Interviewer: How does a binder grip a helical surface where exposed hydrocarbon and aromatic side chains lie among many charged ones? That is the problem posed by this site on FadA, an adhesion protein from Fusobacterium.

The target sequence is MKKVLVVLFATLLVSQVYASQDITAEFQDLDAQYQQLVNEENARFEEEKVNCQLAEQKIVQLNEAIATVKEKIANASIERENRYFKDDFDALTKKYKEYLGKLEQSLAVNEGIVSDFQKISAVRGNQN

The starting design, a 90-residue minibinder, is SSKIRRLLPQLRRLIVKVPRQLRFAAALAALEDDDDGDDGGDFFDDIFGDDDDPRARRRRRRRRASRRLRYMARRLFRLAFRVIFLAANQ

The predicted pose of the binder on its target:
């Protein structure tokens, strides 16, 4: 009877130690996977920050280009009243309007990049 | 049982951090939900998607991260129940 109780008690103790070691290993794996995910997310956030900064610079350049193209359209409309070259100025105006459309589309894309980062940054700041 | 006691502070930190990170990932995914994609097709988009579209890349990365976090959360809560059970039997 005493030998059976000692064997049962020893078996329970070994089972407790083995279960604890398995739990420790699984926790360490989960902790490592969590830390890896956080590091990847931080790296992605810094990439998006740089992309936002580049988009802000591009927006300044695009607004300047849009203003210039609009001025050229206005000047071409004034020069069109010169009867001798009306068809040539109409063709030039059409080309400028097509280019303006492309510039405005690029502007919208870059404004979207900035807006997206502002939302991401606000959500990240509230994660505390 | 000193191993379990040493794990408790670390486990407590993860139990708070993983669900918080999952809610953060869900909030970011909701910001990009304006063009609801087919969930069945997203697996192949995650592997073979167009890398030239930065919004699509962000969506794919966040979906992958969200799946990883849900898997980690399941494992973490299962582990927490095992730790509580072992502590109760000591």
């Amino acid at each position: 009877m005493k030998k059976v109780l000692v064997v049962l008690f020893a078996t329970l103790l070994v089972s407790q130690v083995y279960a604890s070691q398995d739990i420790t290993a699984e926790f360490q794996d989960l902790d490592a996977q969590y830390q890896q995910l956080v590091n990847e997310e931080n790296a992605r956030f810094e990439e998006e920050k740089v992309n936002c900064q580049l988009a802000e610079q591009k927006i300044v350049q695009l607004n300047e280009a849009i203003a210039t193209v609009k001025e050229k359209i206005a000047n071409a409309s004034i020069e069109r009243e010169n009867r001798y070259f009306k068809d040539d100025f109409d063709a030039l105006t059409k080309k400028y309007k097509e280019y303006l459309g492309k510039l405005e589309q690029s502007l919208a894309v870059n404004e979207g990049i900035v807006s997206d980062f502002q939302k991401i940054s606000a959500v990240r700041g509230n994660q505390n | 049982s000193s191993k379990i006691r040493r794990l408790l502070p670390q486990l407590r930190r993860l139990i708070v951090k993983v669900p918080r990170q999952l809610r953060f990932a869900a909030a970011l995914a909701a910001l990009e939900d304006d063009d609801d994609g087919d969930d069945g097709g997203d697996f192949f988009d995650d592997i073979f998607g167009d890398d030239d579209d930065p919004r699509a890349r962000r969506r794919r990365r966040r979906r992958r991260a969200s799946r990883r976090l849900r898997y980690m959360a399941r494992r973490l809560f299962r582990l927490a129940f095992r730790v509580i059970f072992l502590a109760a039997n000591q």

Designer: The binder meets it with two helices, joined by an acidic loop, that offer both nonpolar side chains and arginines. Every structure and binding effect described here is a computational prediction, not a measurement. Each design makes replacements in the binder and is compared with the baseline, the best design so far.

Interviewer: Would one expect Q10M+L14S+L79F to bind less well than the starting design?

Designer: Yes, its predicted binding is weaker. Q10 and L14 in the first helix and L79 in the second all touch the target's F27, and L14 also reaches L30, D31 and Y34. No reliable pose emerges afterward. A small polar serine probably covers that patch poorly, though the replacements cannot be judged separately.

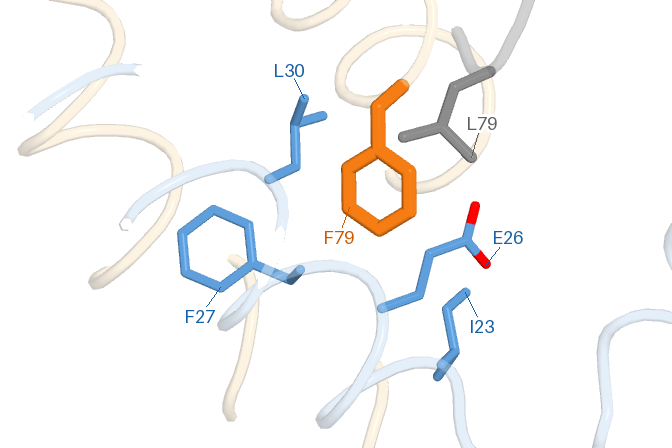
L79F is shown near the target's I23, E26, F27 and L30, with the old side chain gray, the new one orange and target residues blue. In every panel, a dashed line is a polar contact in that particular model; some don't hold up in repeat predictions, and the text doesn't count them.

Interviewer: After L14R+F24Y+A27P, does the binder attach better?

Designer: No, it is predicted to attach far less well, and its placement is uncertain. In the first helix, F24 lies against the target's V123, R124 and Q127, while A27 grazes V123. Proline could disrupt that helix, and arginine at 14 brings charge to a largely nonpolar patch. Either might contribute.

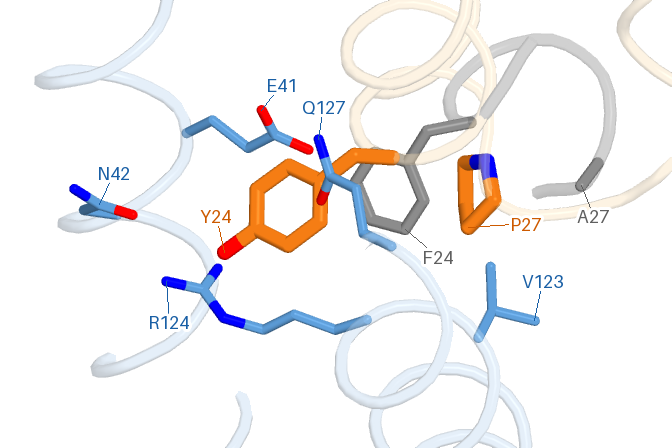
F24Y and A27P are overlaid on the earlier pose, near the target's E41, V123, R124 and Q127.

Interviewer: Is V18T predicted to bind more tightly than the baseline?

Designer: No, predicted binding is weaker, with no dependable pose. V18, in the first helix, rests on the target's Y34. Threonine has nearly the same shape but trades a methyl for a hydroxyl, suggesting that this contact favors hydrocarbon.

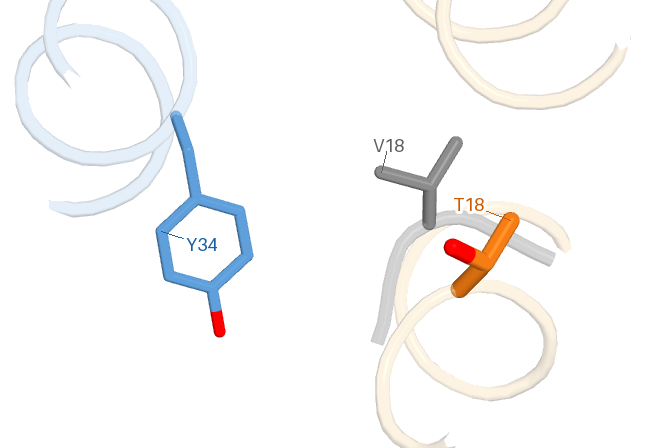
V18T is shown beside the target's Y34.

Interviewer: What does F43P do to binding?

Designer: It strengthens predicted binding and joins the baseline. F43, in the loop, has no persistent target contact, whereas proline settles against the target's K102, Q105 and S106. The binder's G41 backbone also gains a hydrogen bond to Q105, and its D42 one to S106. Proline restricts the backbone, which may hold the loop in a useful shape.

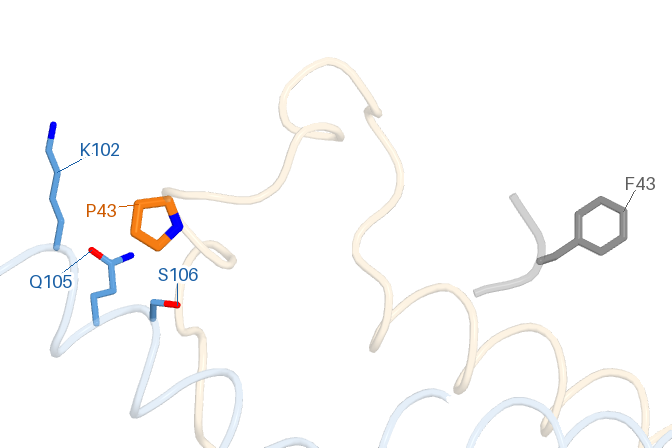
F43P is shown with the target's K102, Q105 and S106, the old binder overlaid on the new pose.

Interviewer: Is it correct that R61Q+L69F+L79T outperforms the baseline?

Designer: No, it is predicted to underperform. All three sit in the second helix. Glutamine at 61 removes a like-charge pairing with the target's R44 but hardly touches it, and phenylalanine at 69 reaches beyond L37 to E40 and E41. Threonine at 79 leaves I23 and F27 for L30 and a hydrogen bond to Q33. The whole pose shifts, and the lost nonpolar packing may outweigh the new contacts.

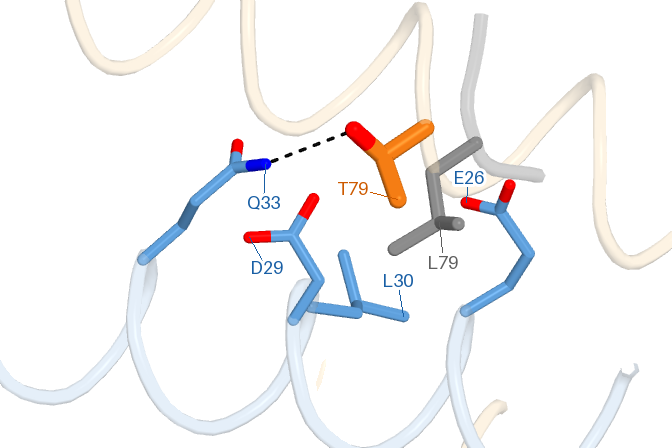
L79T is shown with the target's E26, D29, L30 and Q33, the old binder overlaid on the new pose.

Interviewer: What's the binding verdict on L31H?

Designer: No real change is predicted, so the baseline stays. L31, in the first helix, contacts the target's K119, I120 and V123, and histidine keeps only V123. Leucine's wider reach seems dispensable here.

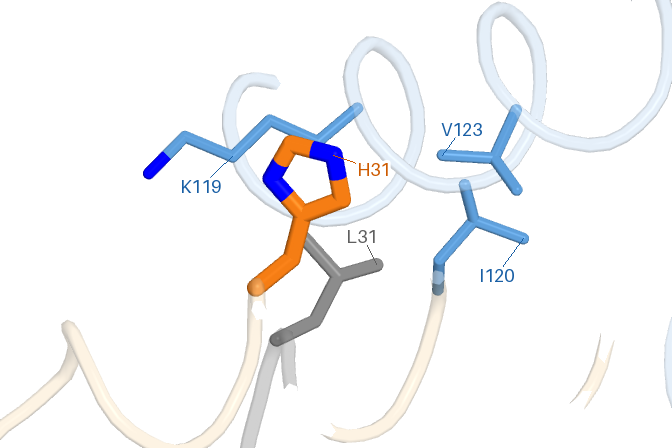
L31H is shown near the target's K119, I120 and V123.

Interviewer: Would one expect M72L to bind less well?

Designer: No, one would expect better binding, and it is carried forward. In the second helix, leucine keeps methionine's contacts with the target's L30, Q33 and Y34 but loses L37. Being branched and less flexible, it may fit at a lower cost in motion. Farther along, the binder's R61 and R62 gain salt bridges to E47 and E41, while its R82 loses one to E26, so the benefit need not be local.

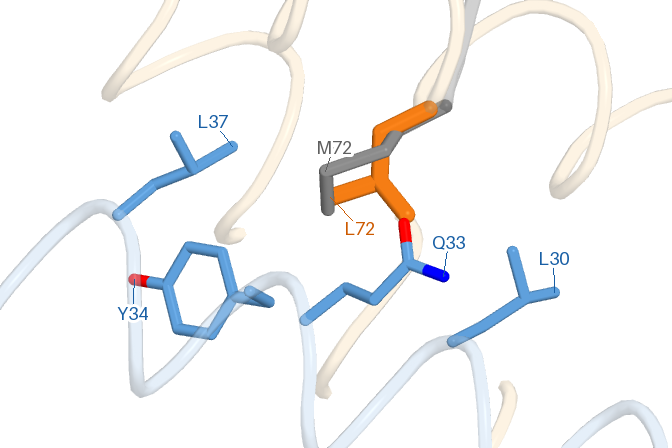
M72L is shown among the target's L30, Q33, Y34 and L37.

Interviewer: Does the binder attach better after L14M?

Designer: No, the prediction is far worse, without a trustworthy pose. L14 spans the target's F27, L30, D31 and Y34. Methionine is also nonpolar, so leucine's branched shape appears to matter. That fits the earlier losses with serine and arginine, although those came with other replacements.

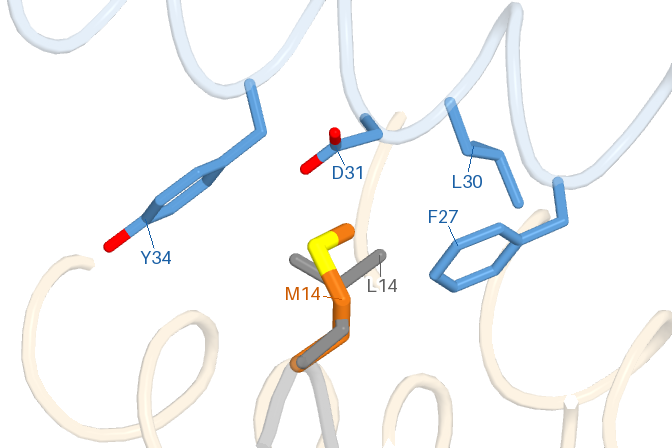
L14M is shown with the target's F27, L30, D31 and Y34.

Interviewer: Is Q21V expected to hold the target more tightly?

Designer: No, computed binding is much weaker and the pose is unresolved. Q21, in the first helix, touches the target's Y34 and hydrogen-bonds to Q127. Valine is shorter, has no side-chain hydrogen bonding and suits helices less well, any of which could explain the loss.

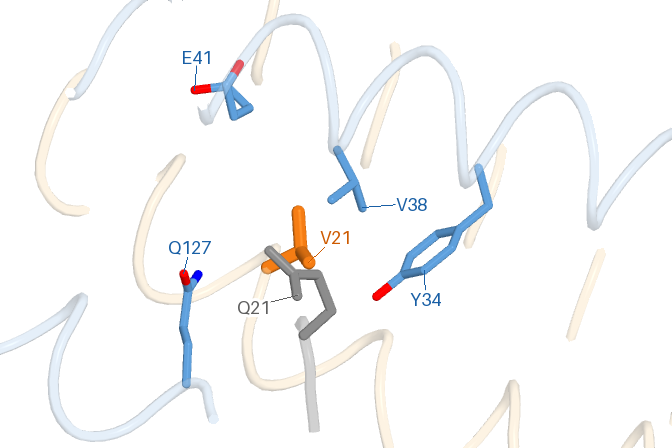
Q21V is shown near the target's Y34, V38, E41 and Q127.

Interviewer: What is the effect of L7G+R55V+R61I?

Designer: It weakens predicted binding. Glycine gives up the first-helix contacts of L7 with the target's I23, T24 and F27. In the second helix, valine loses the salt bridge from 55 to D116, and isoleucine at 61 stays against R44 but loses the bridge to E47. Each removes something plausibly useful, so none can be singled out.

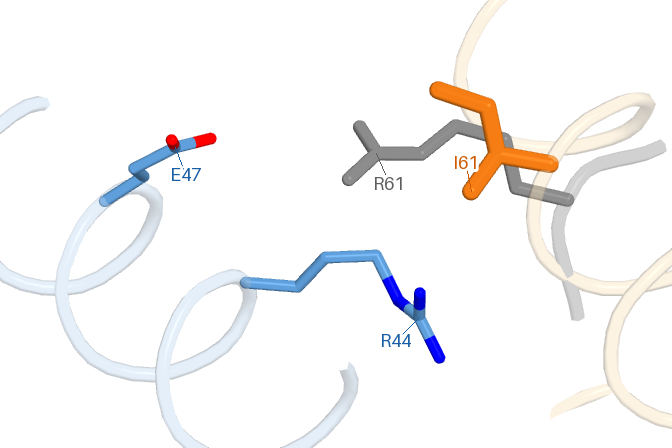
R61I is shown beside the target's R44 and E47.

Interviewer: Is it fair to say that R62K beats the baseline?

Designer: No, it is predicted to fall far behind, with no convincing pose. R62, in the second helix, forms salt bridges with the target's E41 and E48 despite lying near R44. Lysine keeps the charge, so arginine's longer reach and broad, hydrogen-bonding guanidinium group are probably what let it span both acids.

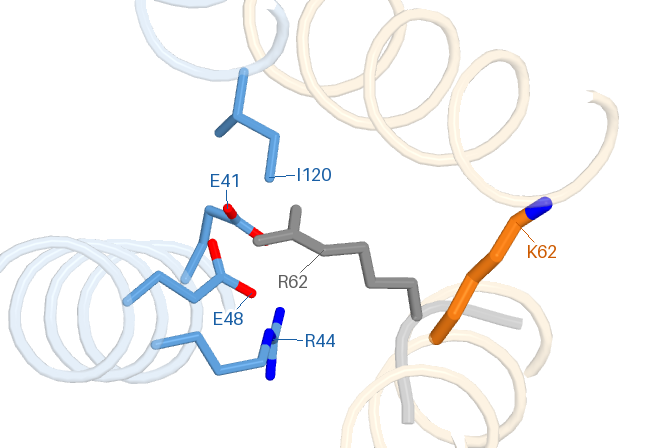
R62K is overlaid on the earlier pose, near the target's E41, R44, E48 and I120.

Interviewer: What's the verdict on R58L?

Designer: Predicted binding is about the same, and it is not adopted. R58, in the second helix, lies against the target's E48 and forms a salt bridge with D116. Leucine gives up the bridge and packs against R44 and E48, apparently an even trade.

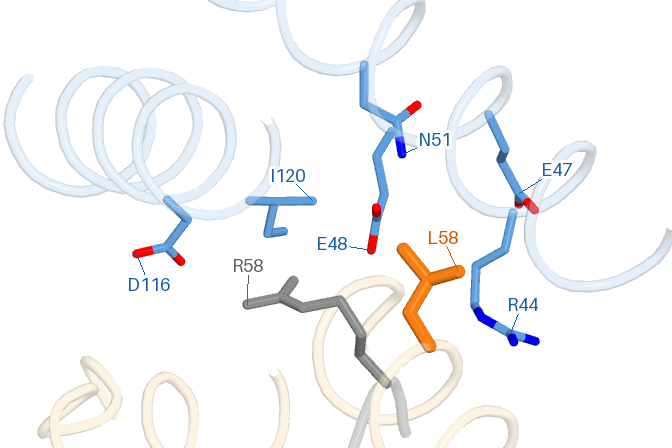
R58L is shown with the target's R44, E47, E48, D116 and I120.

Interviewer: Is L28I+L31E+E32L predicted to bind less well than the baseline?

Designer: No, better binding is predicted, and all three enter the baseline. Late in the first helix, isoleucine at 28 keeps the contacts with the target's I120 and V123. Glutamate at 31 loses I120 but stays beside V123 and the oppositely charged K119. Position 32, previously without a lasting contact, now puts leucine against D116, K119 and I120. That added coverage may help, though no replacement is isolated. Meanwhile, the loop loses its hydrogen bonds to Q105 and S106.

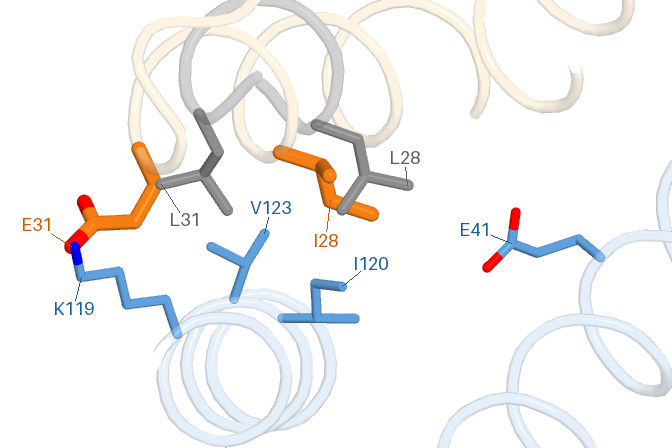
L31E and L28I are shown near the target's E41, K119, I120 and V123.

Interviewer: On this baseline, does the binder attach better after R58L?

Designer: Yes, it is predicted to attach better, and the replacement is kept. Leucine again sacrifices the salt bridge to the target's D116, but now it keeps packing against E48 and D116 and also reaches I120. The binder's I28 and L32 touch I120 too, so leucine may complete a nonpolar cluster. A replacement's value can depend on its neighbors.

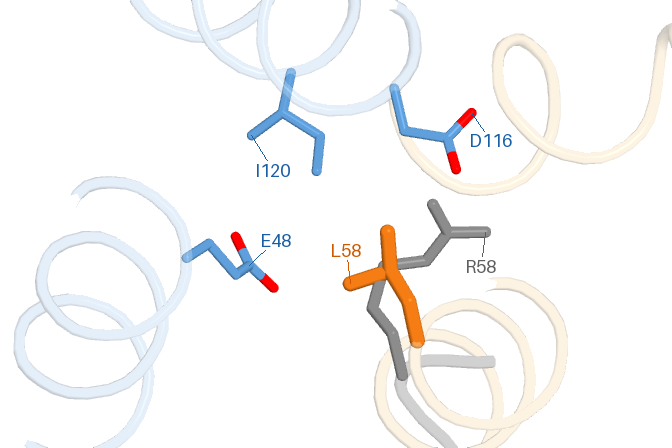
R58L is shown with the target's E48, D116 and I120.

Interviewer: Is Q10W predicted to bind more tightly?

Designer: No, modelled binding is weaker. Tryptophan keeps glutamine's contact with the target's F27 and adds Q28, while the binder's distant L58 loses I120. The bulky ring may nudge the binder's seating, but the contacts do not clearly explain the result.

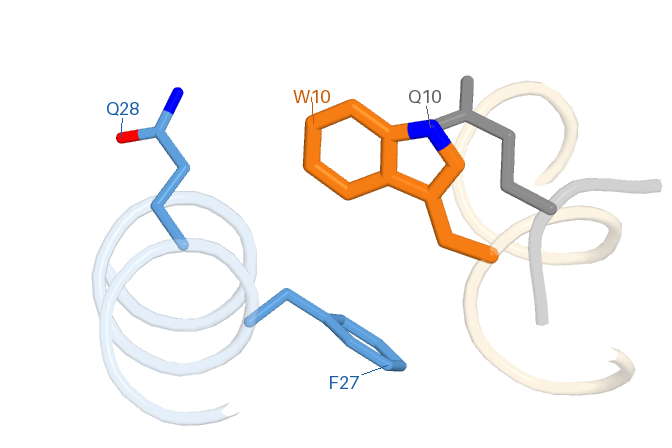
Q10W is shown beside the target's F27 and Q28.

Interviewer: What does F24M+F48V+R62Y do to binding?

Designer: It greatly weakens predicted binding and leaves no credible pose. The binder loses the F24 ring that lies against the target's E41, V123, R124 and Q127, while its F48, in the loop, has no stable contact to lose. Tyrosine at 62 cannot form the salt bridges to E41 and E48. Given the lysine result, losing that arginine is a likely contributor.

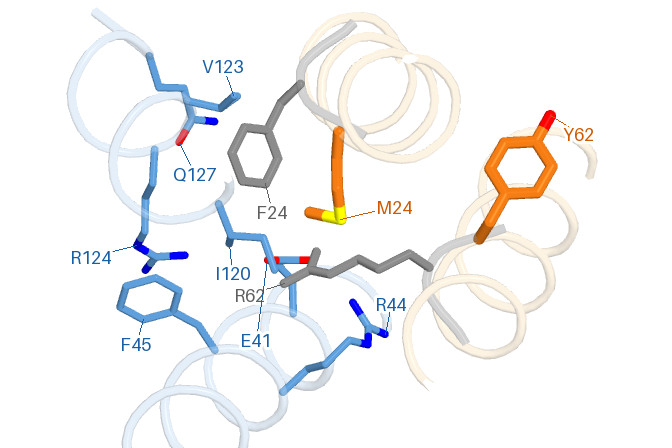
R62Y and F24M are overlaid on the earlier pose, near the target's E41, R44, F45, V123 and R124.

Interviewer: Is it correct that L72G outperforms the baseline?

Designer: No, it is predicted to do far worse, and no firm pose is found. Glycine removes the side chain covering the target's L30, Q33 and Y34 and may loosen the second helix. Together with the methionine comparison, this suggests a place for a compact, substantial nonpolar group.

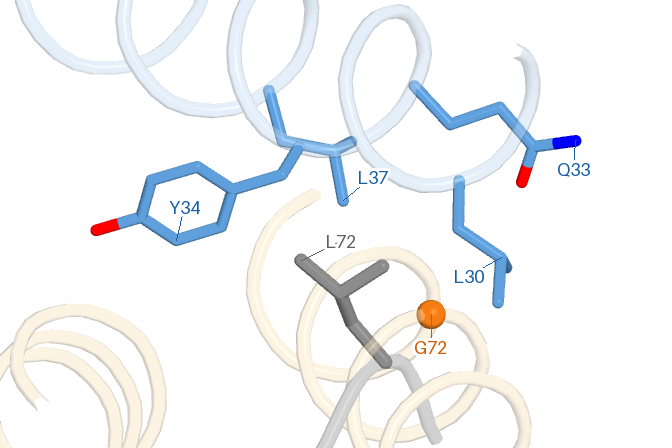
L72G is shown among the target's L30, Q33, Y34 and L37.

Interviewer: What's the binding verdict on Q10R?

Designer: Predicted binding holds steady, so glutamine stays. Arginine keeps the contact with the target's F27 and adds a salt bridge to D31. An exposed ion pair may barely repay the water it displaces. This position seems to accept a flexible polar side chain more readily than tryptophan.

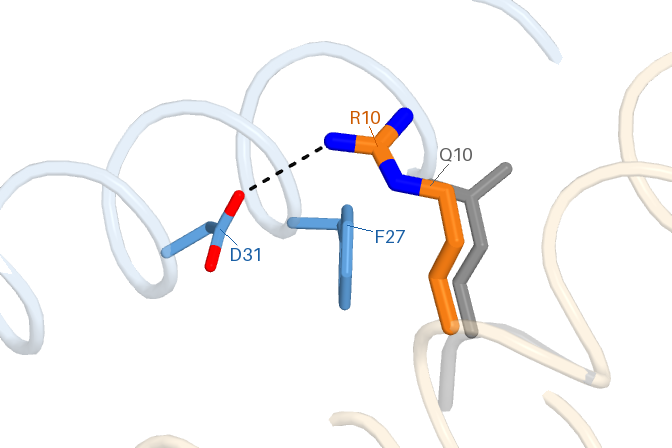
Q10R is shown beside the target's F27 and D31.

Interviewer: Which design comes out best overall?

Designer: The one carrying L28I+L31E+E32L+F43P+R58L+M72L. It is predicted to bind far better than the start, with a confidently modelled interface.

Its sequence is SSKIRRLLPQLRRLIVKVPRQLRFAAAIAAELDDDDGDDGGDPFDDIFGDDDDPRARLRRRRRRASRRLRYLARRLFRLAFRVIFLAANQ

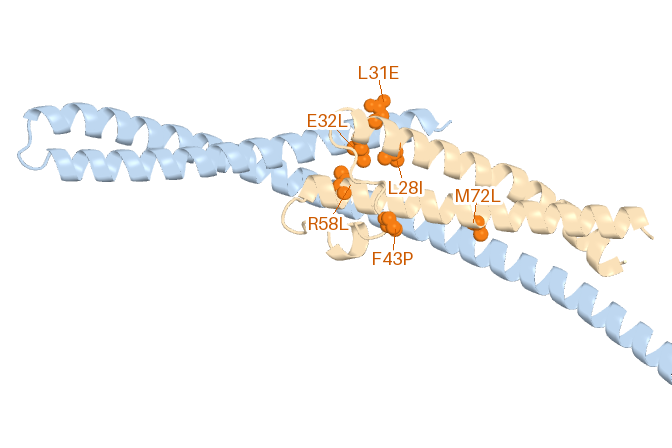
The final complex is shown with the target pale blue, the binder pale orange and side chains that differ from the start as orange spheres.

Interviewer: What does this target want from a binder?

Designer: The predictions favor well-fitted nonpolar side chains on two patches. Along the target's I23, F27, L30 and Y34, they favor leucine at binder positions 14 and 72 and valine at 18. L7 and L79 also pack there, though they change only alongside other replacements. Around the target's I120 and V123, the favored arrangement has F24, I28, L32 and L58, with leucine at 58 helping only after the nearby replacements.

Between the patches, the predictions favor arginine at binder position 62, pairing with the target's E41 and E48. They also prefer glutamine to valine at 21 and proline to phenylalanine at 43, although neither keeps steady contacts in the final model. Positions 10 and 31 tolerate some polar alternatives.

They argue against removing the side chain at 72, adding a bulky ring at 10, and assuming that similar residues are interchangeable: methionine at 14, threonine at 18 and lysine at 62 all weaken predicted binding.